Nanobody mutations against ribosomal protein uL23

The binder covers a patch of the large ribosomal subunit protein uL23 from Planctomycetota where helices, strands and loops meet, mixing hydrophobic side chains with charged ones. The binder is a nanobody of 115 residues, and numbering runs sequentially along each chain rather than following an antibody scheme. All structures and binding effects here are computed, not measured.

Target sequence: MRDPRQIVLRPLLNEKGELLKQRVRAYPFEVAVSATKIEIRNAIEQIFDNVKVVAVRTMMRKGKMRRLRYKTGRTRHWKRALVFLSPDSTIDM

Starting binder: QVQLVESGGALVQPGGSLRLSCAASGFTIKDAKVRWYRQAPGKEREWVAGMDSFLNLASYEDSVKGRFTISRDDARNTVYLQMNSLKPEDTAVYYCNVEDRGNYWGQGTQVTVSS

Predicted starting complex, target first:
């Protein structure tokens, strides 16, 4: 079993993330590109106490345009996960 | 030797606030999962709040959401529990728990909420 820290990389804390939590109880995270939905579920339940994951939705996202020295380039593609929790579970983001 | 020392428990009136502290020695809490538990007289010890060291995100038991806040100060090697809007049902001995390569407990601090 991989280290949860290698699977779940960071929370995505923005206004859209707050609306998703309120409306559909979905918690957005950046995850390892190689992570499976099962690995993501297990990692979240291992990282957070008293949390039950009922579904995971993943999607690939384009990298960000940025300056690299004297060139403009795109950073690596990354994977976003929406982690849906049972009604009695929450994560304070 | 690893040691956890809780402090800050007191008698308070309903609606009052307390801040509990848990000072760690013998290891650093920087990489540890930190938790608070409580045990009311005649009841089983129950989980109250937890915070992962990696993401610094917290989770809470339903009855304390919005009233309690777990936090950590890695520089002081200390875990906190800010308790607001206290109710008589919050009366319990509060225990700090730290998990790293071992599972460590403090001795507990008494919180009593009564008018």
């Amino acid at each position: 079993m991989r280290d949860p820290r290698q699977i779940v990389l960071r929370p995505l804390l923005n206004e859209k993330g707050e609306l998703l939590k309120q409306r559909v109880r979905a918690y957005p995270f950046e995850v390892a590109v190689s992570a499976t939905k099962i690995e993501i579920r297990n990692a979240i339940e291992q990282i957070f106490d008293n949390v039950k994951v009922v579904a995971v939705r993943t999607m690939m996202r384009k990298g960000k345009m940025r300056r690299l020295r004297y060139k403009t380039g795109r950073t690596r593609h990354w994977k976003r996960a929406l982690v849906f929790l049972s009604p009695d579970s929450t994560i304070d983001m | 030797q690893v040691q956890l020392v809780e402090s800050g428990g007191a008698l308070v009136q309903p609606g009052g606030s307390l801040r509990l502290s848990c000072a760690a020695s013998g290891f650093t809490i920087k990489d540890a999962k930190v938790r608070w538990y409580r045990q009311a007289p005649g009841k089983e010890r129950e989980w109250v709040a937890g915070m992962d060291s990696f993401l610094n995100l917290a989770s809470y038991e339903d009855s304390v959401k919005g009233r309690f806040t777990i936090s950590r100060d890695d520089a002081r090697n200390t875990v906190y529990l800010q308790m607001n809007s206290l109710k008589p049902e919050d009366t319990a001995v509060y225990y700090c728990n730290v998990e790293d390569r071992g599972n460590y407990w403090g001795q507990g601090t008494q919180v009593t909420v009564s008018s």

At the start, the binder's CDR1 reaches target D49, its CDR2 lies across R5, P11, I47 and F48, and its framework touches D49, N50, T90 and D92. Each variant is compared with the baseline, the best design up to that point. Mutations are always in the binder.

The first variant is S53N/F54P/L57V, all in CDR2. S53 hydrogen-bonds to target R5, F54 rests on R5 and L9, and L57 sits against P11, F48, I91 and M93. The predicted interaction is weaker than the baseline's. No reliable pose emerges; lost hydrophobic bulk or a proline-constrained loop could be responsible, but the mutations cannot be separated.

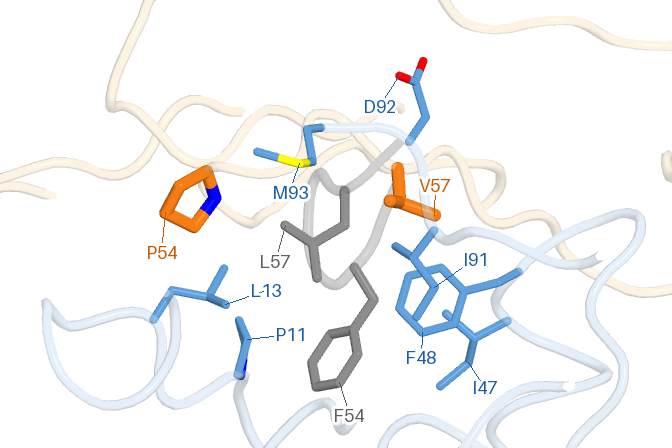
L57V and F54P near target P11, I47, F48 and M93, with old side chains gray, new ones orange and target residues blue. Only one of the repeated predictions is pictured each time, with dashes for its possible hydrogen bonds; a bond that most other predictions lack is treated as absent in the text.

K33N changes a CDR1 lysine that forms a salt bridge with target D49 and hydrogen-bonds to the backbone of Q46 and I47. The computed verdict is worse binding. The complex has no dependable pose, plausibly because asparagine lacks both the charge and the reach of lysine.

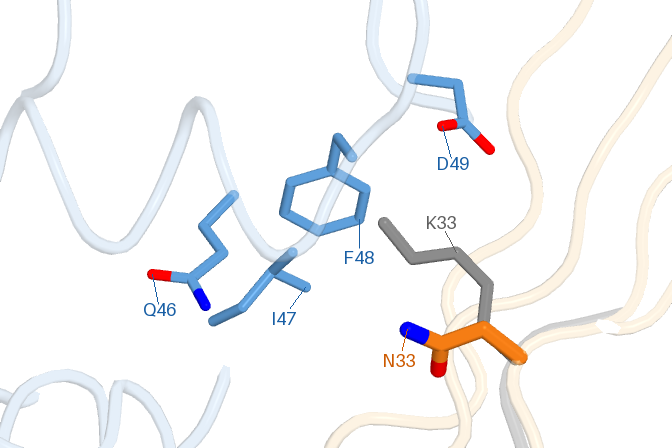
K33N laid onto the earlier design's pose, beside target Q46, I47 and D49.

A58L enlarges a CDR2 residue whose backbone hydrogen-bonds to that of target D92. When it is modeled, the complex is destabilized. Its pose is uncertain, though one possibility is that a bulky side chain fits poorly where the two backbones meet.

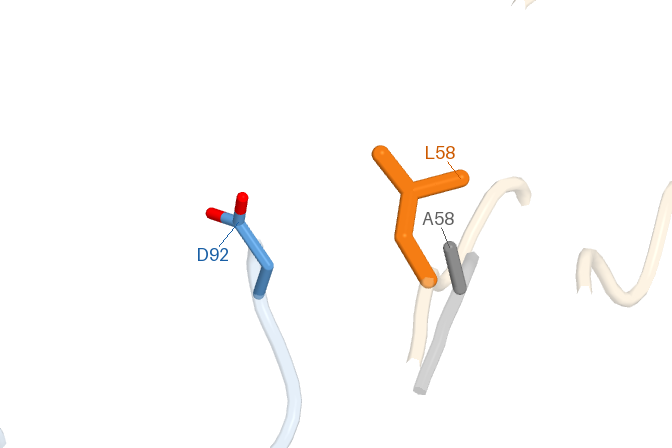
A58L beside target D92.

D52N removes the charge from a CDR2 aspartate lying against target I47. The binder is predicted to hold the target more weakly than the baseline does. No trustworthy pose results, and the original contact does not explain the loss.

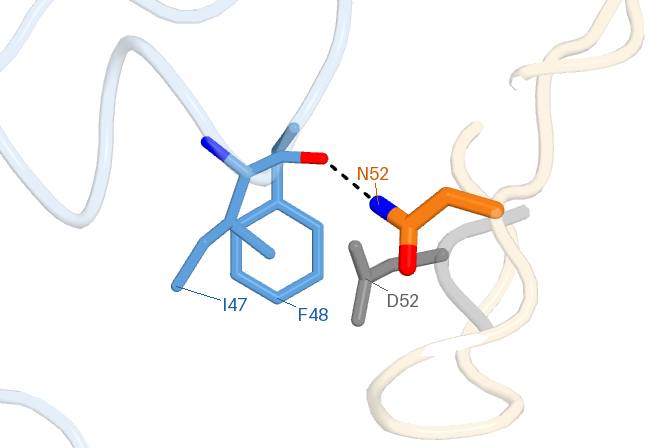
D52N near target I47 and F48.

S53M replaces the serine that hydrogen-bonds to target R5. Predicted binding improves, and this becomes the baseline. M53 has no consistent target contact, but binder L55 now reaches V8 and L57 reaches F29, so the benefit may come indirectly from how the loop settles.

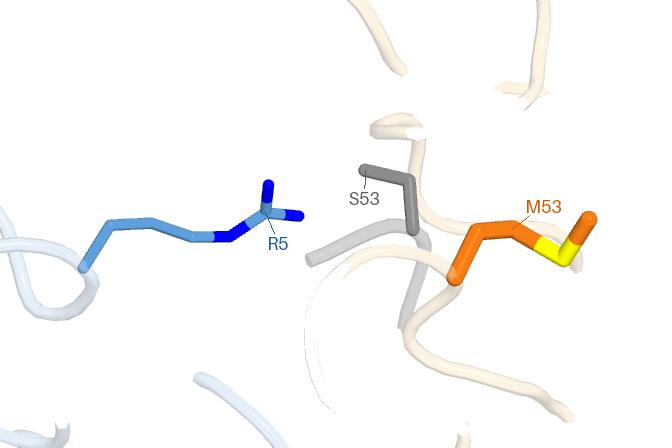
S53M near target R5.

S59N alters a CDR2 serine that, in this baseline, hydrogen-bonds to target N50. The modeled complex is greatly stabilized, and the mutation is carried forward. N59 bonds to the backbone of D49, and binder L55 gains contact with F48. The longer amide probably reaches that backbone with better geometry than a hydroxyl can.

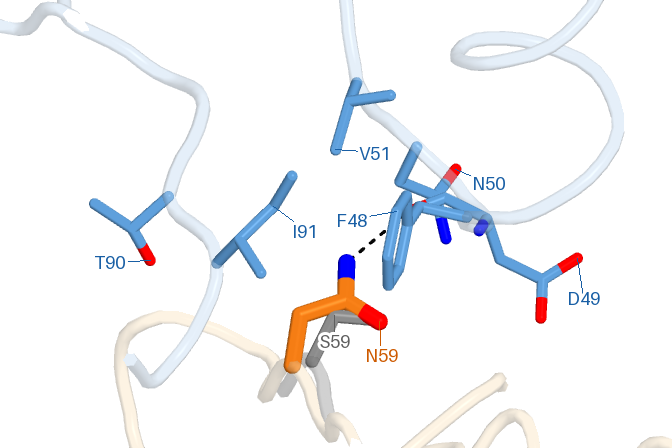
S59N among target F48, D49, N50 and T90.

D52A/F54W/L55F reworks CDR2. Here D52 touches target I47 and forms a salt bridge with R5, F54 rests on R5, and L55 meets V8, R10, I47 and F48. The predicted interaction is stronger than the baseline's, and all three mutations are kept. A52 only grazes I47 and F48, W54 spans R5 and I47, and F55 covers V8 through P11 as well as I47. Broader aromatic packing may outweigh both the lost salt bridge and a new approach of binder D62 to the like-charged D88, though no single mutation can take the credit.

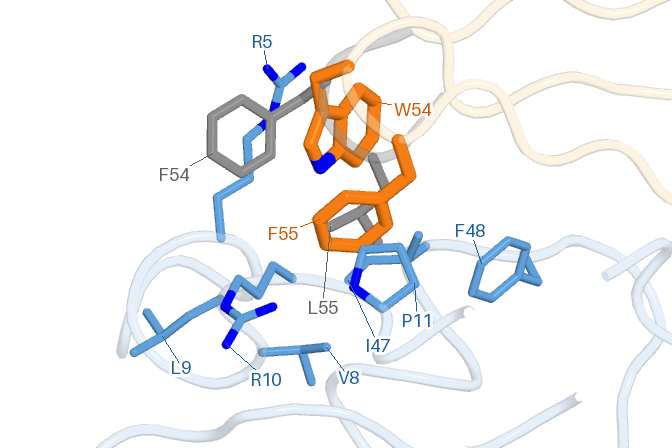
L55F and F54W against target R5, V8 through P11, and I47.

R35K swaps a CDR1 arginine that lies against target D49 and forms a salt bridge with it. Computed binding holds about steady, and the baseline keeps R35. Lysine makes the same contacts, while binder D100 gains a salt bridge with R5. Either positive side chain seems to serve.

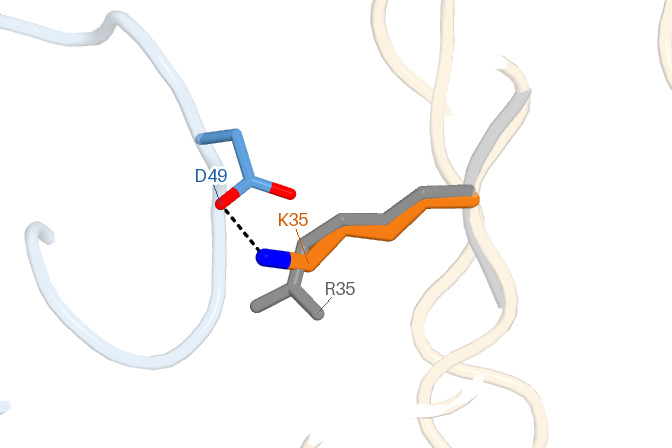
R35K beside target D49.

A52R replaces the alanine that just brushes target I47 and F48. In the model, the complex is severely destabilized. No convincing pose is found; a long cation may crowd this spot or repel nearby target R5.

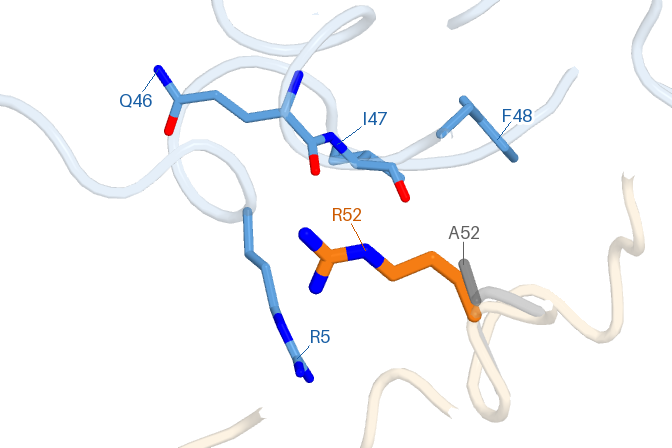
A52R laid onto the earlier design's pose, near target R5, I47 and F48.

N59F replaces the amide bonded to the backbone of target D49. The predicted interaction is far weaker than the baseline's. F59 lies against F48 and D49, and binder K33 and K65 gain hydrogen bonds to the backbone of Q46 and D88, respectively. The ring cannot make asparagine's hydrogen bond, which apparently matters more than these additions.

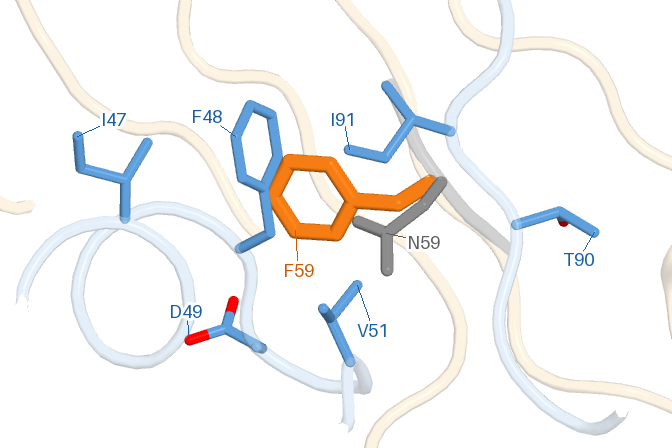
N59F among target F48, D49, T90 and I91.

L57Y changes the leucine seated among target P11, F48, I91 and M93. Computed binding worsens sharply. Y57 keeps P11 and F48 but loses I91 and M93, and the backbone bond from binder A58 to D92 disappears. Despite new contacts from binder residues 52, 54 and 55, the larger ring seems to push this segment away from the target's C-terminal loop.

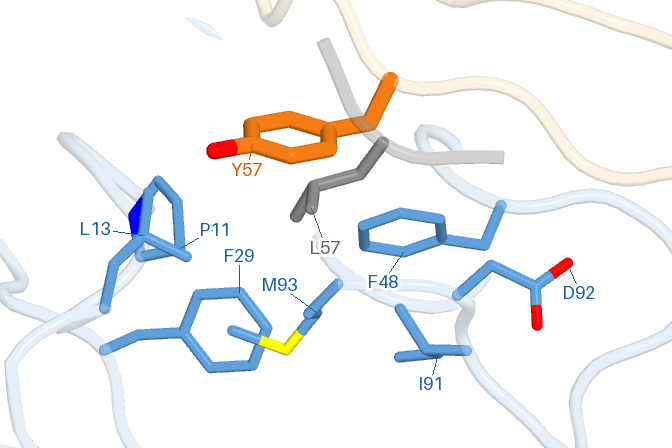
L57Y among target P11, F48, I91, D92 and M93.

R35H/W54Y/F55M alters the salt bridge to target D49, the ring on R5 and I47, and the ring covering V8 through P11. The modeled complex is much less stable. H35 makes a hydrogen bond to D49 in place of the salt bridge, Y54 retains tryptophan's partners, and M55 touches V8, I47 and F48 but leaves L9 through P11. Lost charge and lost strand coverage may both contribute.

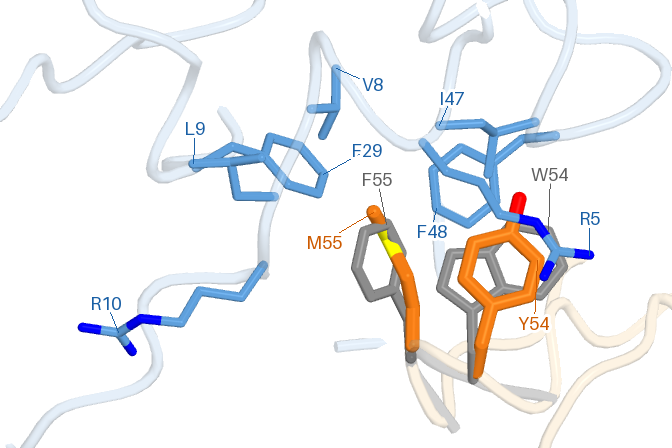
F55M and W54Y near target R5, V8, L9, R10 and I47.

In D31W/K33R/L57G, the original D31 in CDR1 bonds through its backbone to target R5, K33 engages D49 and the I47 backbone, and L57 fills its hydrophobic seat. The binder is expected to interact far more weakly than the baseline. W31 keeps the backbone bond, R33 bonds to the Q46 and I47 backbone without the salt bridge, and G57 scarcely reaches the target. The emptied seat and missing charge pair are both likely costs.

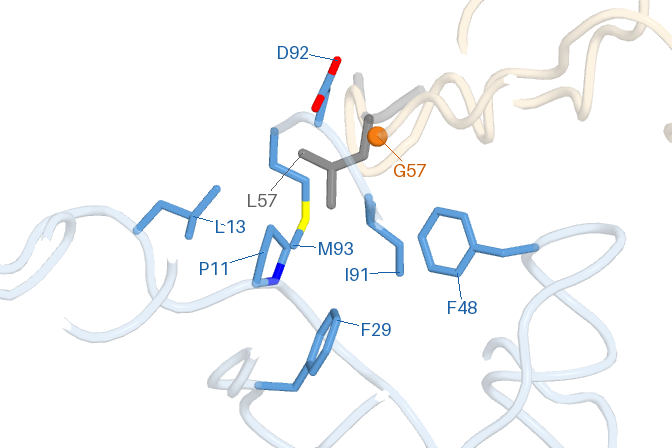
L57G near target P11, F48, I91 and M93.

A58I puts a branched side chain at the backbone pairing with target D92. The predicted verdict is weaker binding. The hydrogen bond survives, so the contacts do not explain the result, but leucine and isoleucine together suggest that this position prefers a small residue.

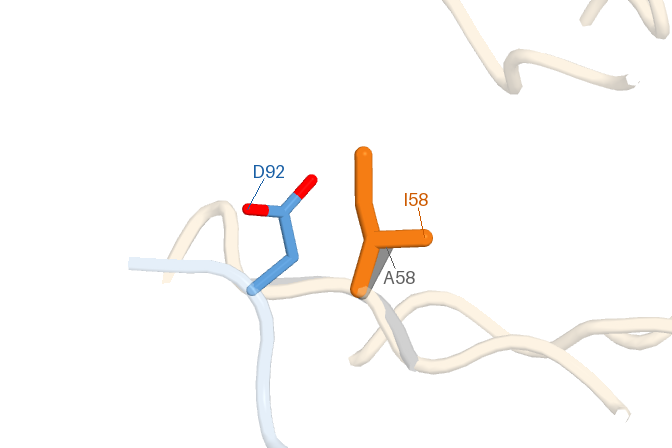
A58I beside target D92.

D31E/K33Y/R35K changes the CDR1 residue bonded to target R5 and both partners of D49. When modeled, the complex is heavily destabilized. It has no reliable pose. Since R35K alone is tolerated, suspicion falls on the other two mutations, especially the loss of charge at 33.

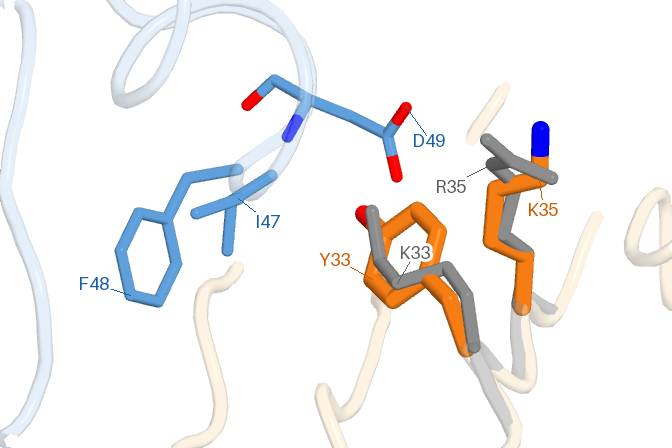
K33Y and R35K laid onto the earlier design's pose, near target I47, F48 and D49.

W54S/F55L/N59S shrinks the two rings over target R5, I47 and V8 through P11, along with the amide bonded to D49. The computed interaction is much weaker than the baseline's. S54 touches only R5, L55 trades L9 for F48, and S59 merely skims D49 and T90. Extra contacts from binder K33 and D100 do not compensate. The earlier gain from S59N suggests that reversing it accounts for part of the loss.

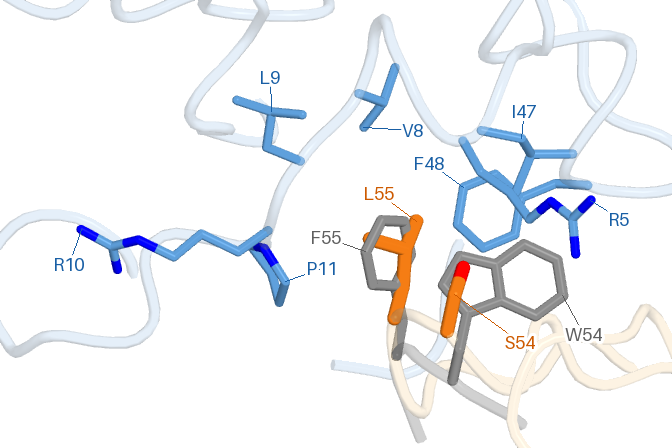
F55L and W54S near target R5, V8 through P11, and I47.

F55V on its own replaces the ring spanning target V8 through P11 and I47. Predicted binding is far worse. V55 reaches only R10 and P11, and although binder W54 gains a hydrogen bond to the V8 backbone, valine is probably too small to cover this surface.

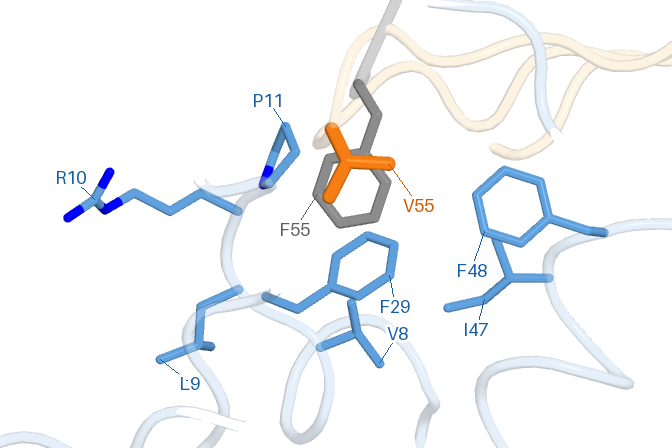
F55V near target V8 through P11 and I47.

K33M/F55E/L57F changes a partner of target D49, the ring over V8 through P11, and the leucine against F48, I91 and M93. The modeled complex is strongly destabilized. No credible pose remains. Removing a cation, placing an acid on a largely nonpolar patch and crowding the leucine's seat could each contribute.

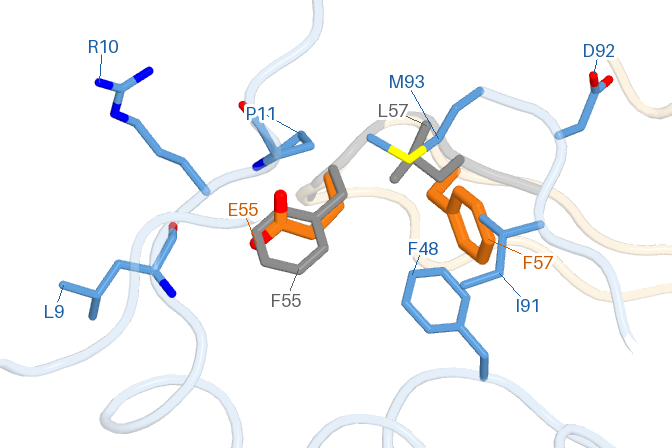
F55E and L57F laid onto the earlier design's pose, near target R10, P11, F48 and M93.

The best design overall carries D52A/S53M/F54W/L55F/S59N. It is predicted to bind far better than the starting binder, with a confidently modeled interface.

Final binder: QVQLVESGGALVQPGGSLRLSCAASGFTIKDAKVRWYRQAPGKEREWVAGMAMWFNLANYEDSVKGRFTISRDDARNTVYLQMNSLKPEDTAVYYCNVEDRGNYWGQGTQVTVSS

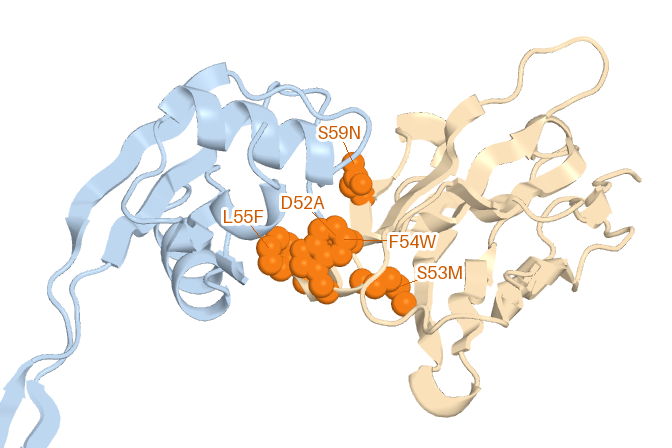
The whole final complex, with the target pale blue, the binder pale orange and side chains that differ from the start as orange spheres.

The predictions favor a binder that pairs hydrophobic CDR2 packing with polar contacts around target D49. On the binder, they favor lysine at 33 and arginine or lysine at 35 for the D49 side chain, and asparagine at 59 for its backbone. Phenylalanine suits 55, over target V8 through P11, and leucine suits 57, among P11, F48, I91 and M93. Methionine at 53 appears to help indirectly, while tryptophan at 54 and alanine at 52 are supported only as a set with F55. The changes to avoid are an uncharged residue at 33, asparagine or arginine at 52, a small side chain at 55, a ring at 57 or 59, and added bulk at 58, where the backbone pairs with target D92.